# Single-residue replacements in a minibinder against a Chitinophagaceae response regulator

The target was a response regulator from Chitinophagaceae, or possibly one domain of it.

Target sequence: MDEAGKYLNVCEPLNIDKALTNEQIVAAMNTTEKIFLIDDDQFYLFSMKRMIEINQLSKSIIEYKNGLEAITSLKNTLANSSTHDLPDVIFLDINMPIMNGWEFMEAYETMADGIPKSIKIYMVSSSIDENDRKKAKAYKSVTDYIIKPVSIAYLKELLS

Starting minibinder sequence: SQIKATLTKDDDGNPKVKYKAKKPDKVKNPKIMILILDKGNLVTVLIGFKYEKEDDGKLETVFLEFLFKKNDDGEYELISEKEFN

All structures and effects reported here were predicted computationally and assessed at the binding interface, and none was measured.

## Round 1: L to Q at position 46

The replacement of L to Q at binder position 46 brought a large fall in predicted binding. In the parent sequence, L46 projected from strand 4 and lay against target F43, F46, S47 and R50, all in a helical stretch. With glutamine there, the complex could no longer be modelled reliably.

Leucine offers a branched hydrocarbon tip to neighbouring aromatic rings, whereas glutamine ends in a flat, polar amide. The site probably depended on both the shape and the nonpolar surface of leucine. The parent sequence was kept.

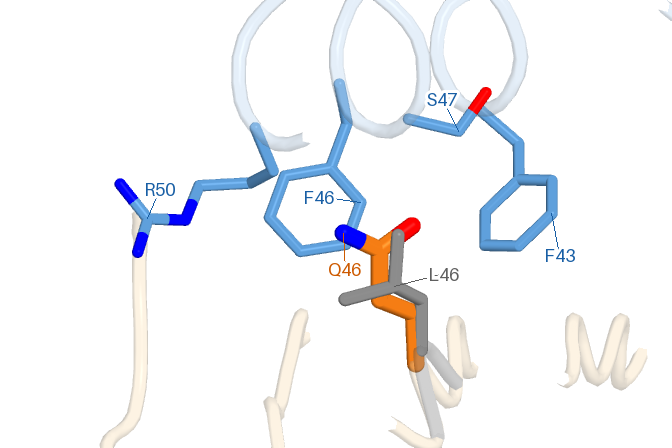
L to Q at binder position 46, overlaid on the parent's pose beside target F43, F46, S47 and R50, with the old side chain in gray, the new one in orange and target residues in blue. In every panel, a dashed line is a polar contact in that particular model; only those that persist from model to model count as bonds in the text.

## Round 2: L to H at position 64

With L to H at position 64 in place, the binder was predicted to bind far worse than the parent sequence. Binder L64, on strand 5, had only grazed target F46, yet the histidine variant had no dependable binding geometry.

So slight a contact did not explain the loss. Neighbouring side chains on a strand usually point to opposite faces, and binder F63 and E65 both faced the target. L64 may therefore have supported the binder's own fold, a role poorly suited to a polar ring. The replacement was discarded.

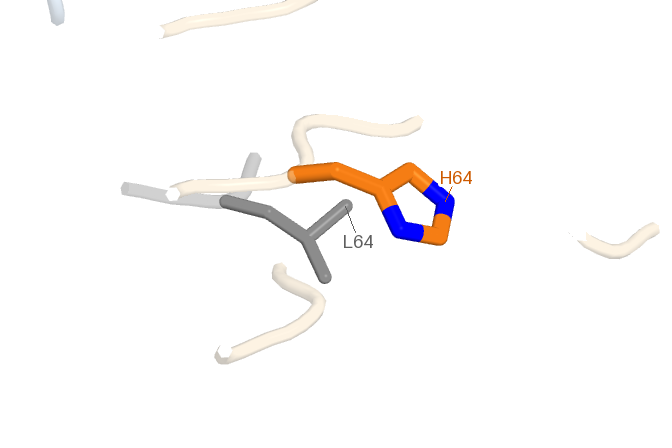
L to H at binder position 64, with no target residue near enough to be drawn.

## Round 3: F to L at position 84

As for F to L at position 84, the binder ended up with much weaker predicted binding. Binder F84, on strand 6 near the C terminus, had rested against target F46 and R50. The leucine variant could not be placed on the target with any certainty.

An aromatic ring can meet another ring edge-on or face-on, and can also lie along an arginine side chain. Leucine is hydrophobic but smaller and lacks that flat face, which suggested that hydrophobicity alone was insufficient here. F84 was retained.

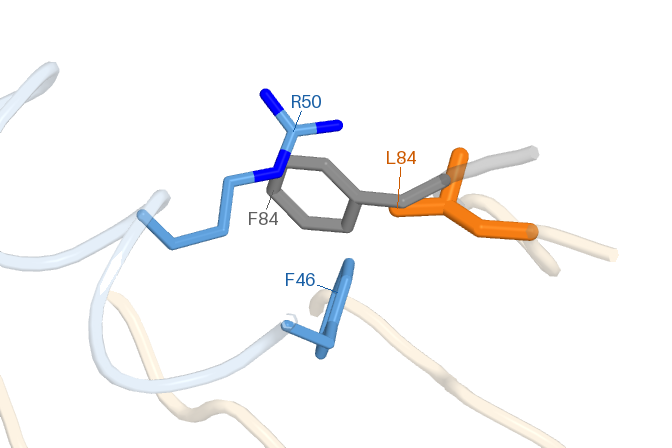
F to L at binder position 84, shown with target F46 and R50.

## Round 4: E to Q at position 65

When E to Q at position 65 was introduced, the modelled complex was weaker. Binder E65, on strand 5, had formed a salt bridge with target R50. Q65 still reached the same arginine, but through a neutral hydrogen bond.

The two side chains are nearly the same size, so the comparison mainly tested charge. It suggested that a carboxylate held at this distance served R50 better than an amide did. The parent sequence remained unchanged.

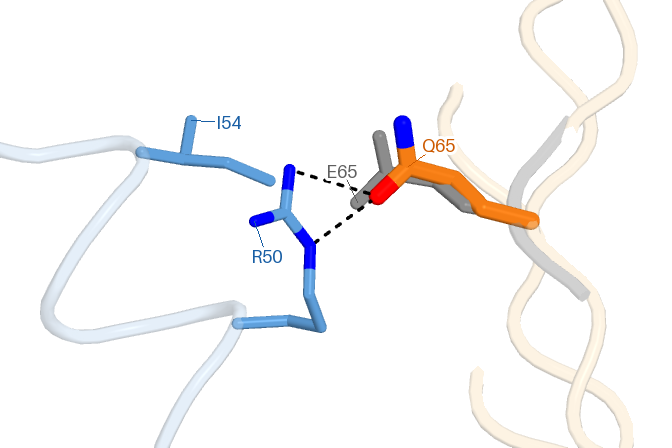
E to Q at binder position 65, shown with target R50 and I54.

## Round 5: F to Q at position 84

The assessment of F to Q at position 84 was a probable large loss in predicted affinity. Where binder F84 had covered target F46 and R50, the glutamine variant yielded no trustworthy model of the complex.

Glutamine can in principle accept a hydrogen bond from arginine, but it offers little nonpolar surface to a phenylalanine. Together with round 3, this pointed to a need for a broad aromatic side chain at the edge formed by these target residues. The replacement was not kept.

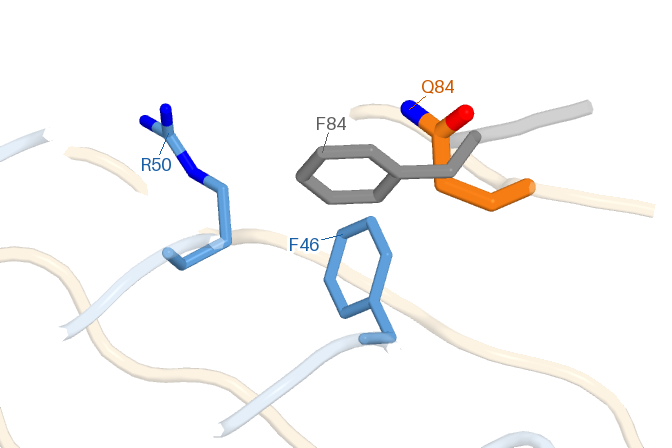
F to Q at binder position 84, shown with target F46 and R50.

## Round 6: L to I at position 46

The predicted effect of L to I at position 46 was to weaken binding severely. The contacts of binder L46 with target F43, F46, S47 and R50 gave way to a model in which the binder's position was uncertain.

Isoleucine has the same composition as leucine and is similarly hydrophobic, but it branches next to the backbone, one carbon earlier. Since both glutamine and isoleucine fared badly, the site appeared to require the particular shape of leucine. L46 stayed in the parent sequence.

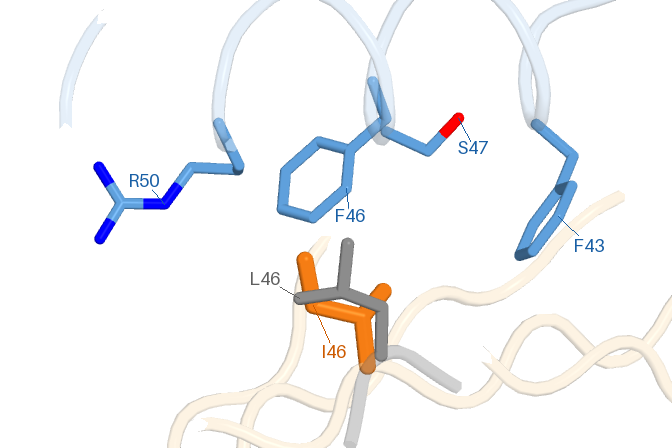
L to I at binder position 46, shown with target F43, F46, S47 and R50.

## Round 7: G to V at position 48

Following G to V at position 48, predicted binding dropped sharply. Binder G48, on strand 4, had made only marginal contact with target F43, and no credible complex was obtained with valine.

G48 lay two residues from binder L46, and so probably on the same face of the sheet. Its lack of a side chain may have left room for the ring of target F43, room that valine would have filled. A disturbance of the binder's own fold was also possible. Glycine was retained.

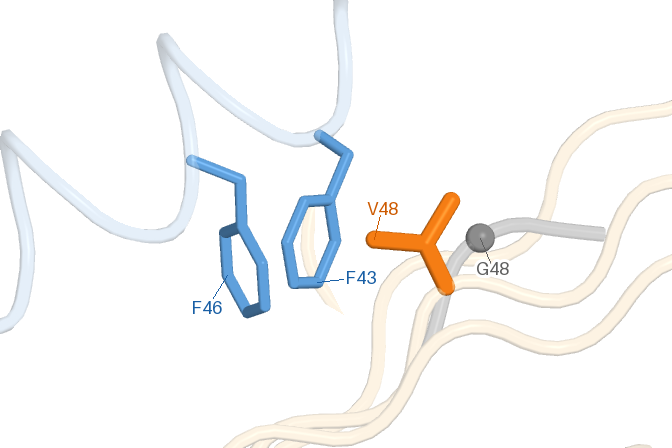
G to V at binder position 48, shown with target F43 and F46.

## Round 8: K to Q at position 39

With K to Q at position 39 in place, the binder was predicted to bind the target better. Binder K39, on strand 3, had hydrogen-bonded to target N55 while holding its positive charge close to target K156. Q39 preserved the hydrogen bond without that pairing of like charges.

Relief of electrostatic repulsion was the likeliest explanation. The binder also shifted on the target, and binder L35 gained a contact with target Y7, so the benefit may not have been entirely local. This variant became the parent sequence.

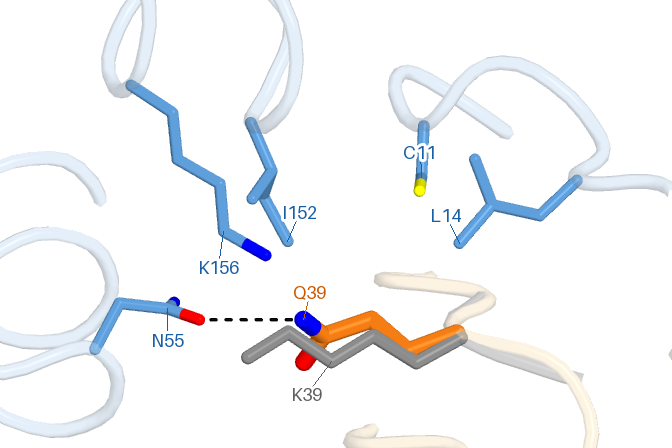
K to Q at binder position 39, with the old binder overlaid on the new pose, among target C11, L14, N55, I152 and K156.

## Round 9: P to Y at position 30

As for P to Y at position 30, the binder was predicted to bind about as well as before. This position lay in a binder loop, and neither proline nor tyrosine made a lasting contact with the target. The binder moved, and its L35 lost the contact with target Y7.

An added aromatic ring apparently offered little without a target surface to settle against. The result also hinted that the Y7 contact mattered little. The parent sequence from round 8 was kept.

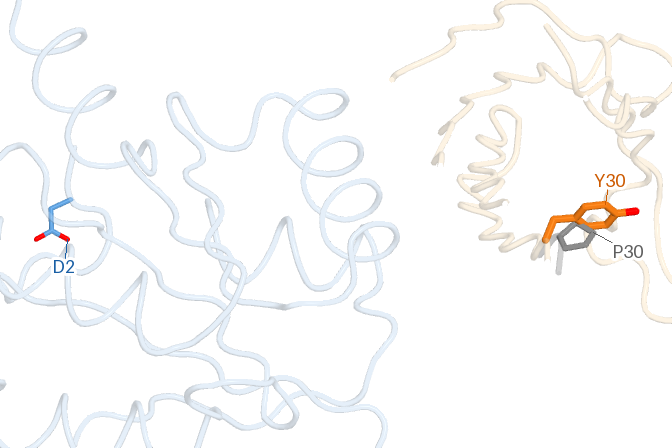
P to Y at binder position 30, shown with target D2.

## Round 10: I to L at position 36

When I to L at position 36 was introduced, the modelled complex was about as tight as that of the parent sequence. Binder I36, on strand 3, had brushed target N9 and V10, whereas L36 had no persistent target contact. The contact between binder L35 and target Y7 again disappeared.

An exchange between the same two isomers had been very costly at binder position 46. Here it was tolerated, presumably because the side chain was not closely fitted to the target. The replacement was not carried forward.

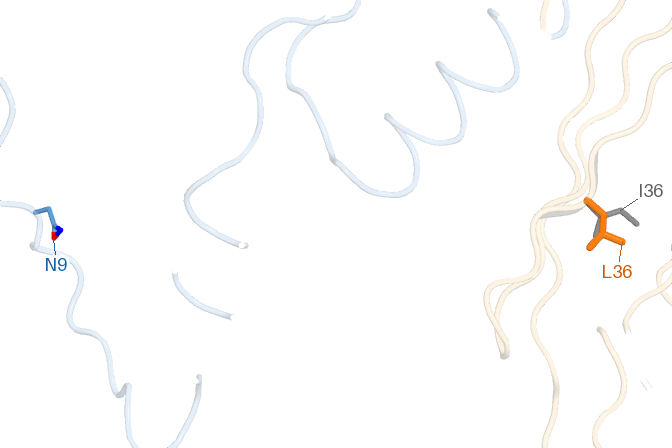
I to L at binder position 36, shown with target N9.

## Round 11: F to W at position 84

The assessment of F to W at position 84 was a probable gain in predicted affinity. Binder W84 lay against target F46 and R50, as F84 had. The binder's placement changed, and its L35 no longer touched target Y7.

With the partners unchanged, the gain plausibly came from the larger indole ring, which offers more surface to phenylalanine and an electron-rich face to arginine. This reading fitted the whole series at position 84, where both nonaromatic side chains had been far worse than phenylalanine. W84 joined Q39 in the parent sequence.

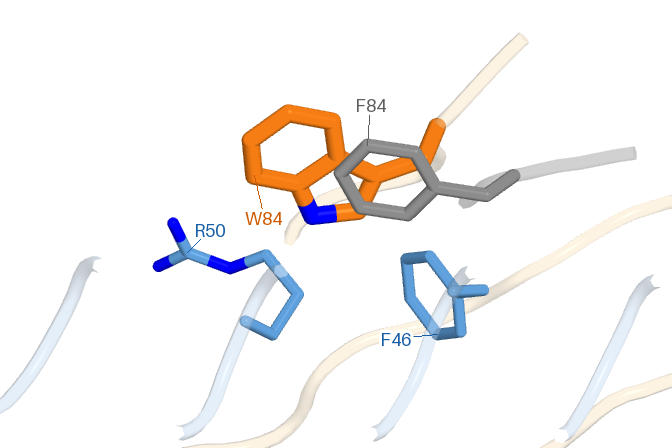
F to W at binder position 84, shown with target F46 and R50.

## Round 12: L to R at position 37

The predicted effect of L to R at position 37 was to weaken binding greatly. In the parent sequence, binder L37 on strand 3 had nestled against target M51 and I54. The arginine variant had no well-defined position on the target.

These target residues formed a hydrophobic patch, where a long, charged side chain would be costly to bury. Arginine may also have restored positive charge near target K156, from which round 8 had removed it. L37 was retained.

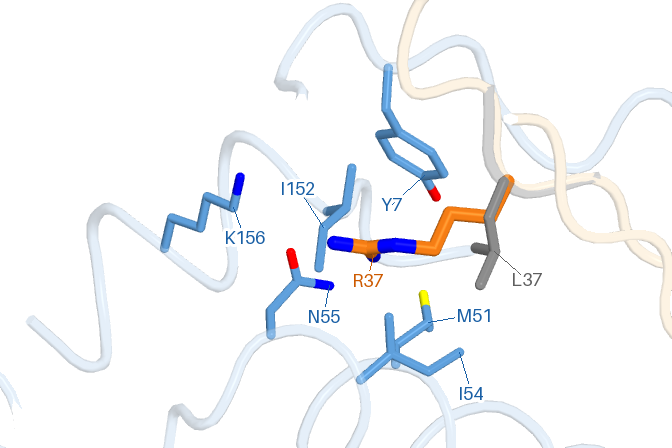
L to R at binder position 37, overlaid on the parent's pose among target Y7, M51, I54, N55, I152 and K156.

## Round 13: E to D at position 65

Following E to D at position 65, predicted binding fell steeply. Binder D65 still formed a salt bridge with target R50, as E65 had, but the binder sat differently on the target.

Aspartate is one methylene group shorter, so keeping the bridge may have pulled the surrounding interface out of its preferred fit. Round 4 had kept the length and removed the charge, while this round did the reverse. Both were unfavorable, implying that the position needed the charge and the reach of glutamate together. The replacement was discarded.

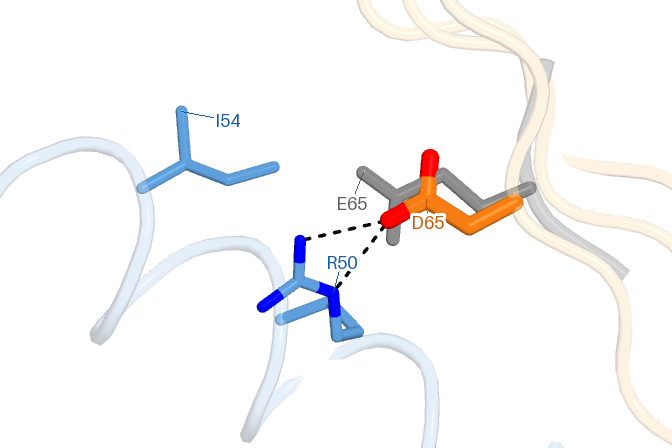
E to D at binder position 65, shown with target R50 and I54.

## Round 14: M to Q at position 33

With M to Q at position 33 in place, the binder was expected to bind the target better. Binder M33, on strand 3, had leaned against target F43, and Q33 did the same. The binder shifted, its L35 gained contact with target S47, and its T61 lost a hydrogen bond to target Q42.

Glutamine is similar in length to methionine and may have kept the F43 contact while presenting a polar tip to solvent. The contacts did not clearly account for the gain, which may have arisen from the overall repositioning. The variant became the parent sequence.

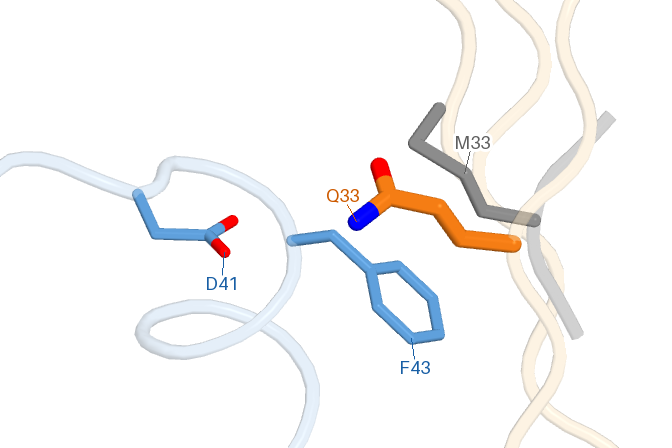
M to Q at binder position 33, with the old binder overlaid on the new pose, beside target D41 and F43.

## Round 15: K to Q at position 69

As for K to Q at position 69, the binder ended up with about the same predicted binding. Neither side chain at this strand 5 position engaged the target consistently.

The same replacement had helped at binder position 39, next to a target lysine. The contrast suggested that the earlier benefit came from local surroundings rather than from a lower overall positive charge. The parent sequence was kept.

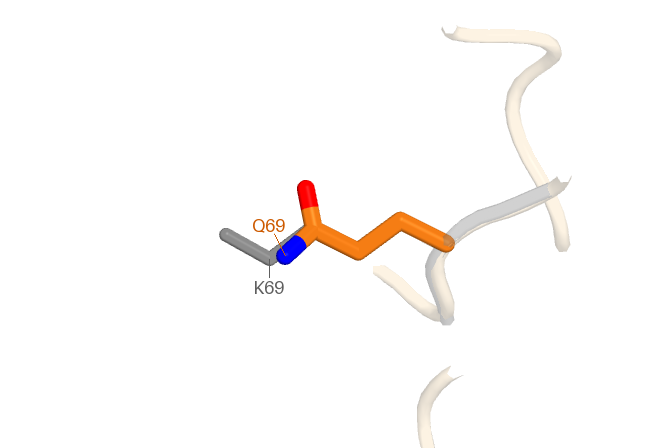
K to Q at binder position 69, with the old binder overlaid on the new pose and no target residue near enough to be drawn.

## Final design and target preferences

The best design was the variant from round 14, which combined K to Q at position 39, F to W at position 84 and M to Q at position 33. Its interface was modelled with confidence, and its predicted binding was far better than that of the starting design.

Final sequence: SQIKATLTKDDDGNPKVKYKAKKPDKVKNPKIQILILDQGNLVTVLIGFKYEKEDDGKLETVFLEFLFKKNDDGEYELISEKEWN

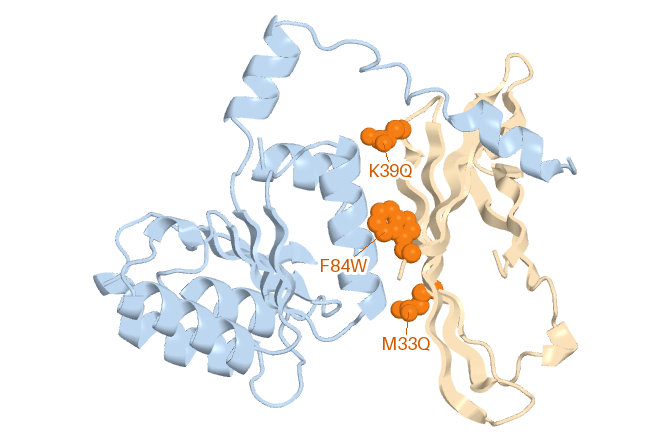
The final complex, with the target in pale blue, the binder in pale orange and side chains that differ from the start as orange spheres.

The predictions favored a binder sheet with a closely fitted hydrophobic centre laid across the target's helical surface. Binder L46 met target F43, F46, S47 and R50, and neither alternative tried could replace it. Binder L37 covered target M51, I54 and I152, where a nonpolar side chain was preferred to arginine. Binder L35 contacted target F43, S47 and M51, and binder F63 contacted target Q42, F43 and F46, although neither position was varied.

Around that centre, the models favored a large aromatic residue at binder position 84, best of all tryptophan, against target F46 and R50. They preferred glutamate at position 65 for the salt bridge to target R50, a neutral hydrogen-bonding glutamine at position 39 for target N55, and glutamine over methionine at position 33 beside target F43.

The predictions disfavored positive charge near target K156, a shortened or neutralized partner for target R50, and loss of the aromatic ring at binder position 84. They also argued against valine in place of binder G48 and histidine in place of binder L64, even though both original residues made little contact with the target.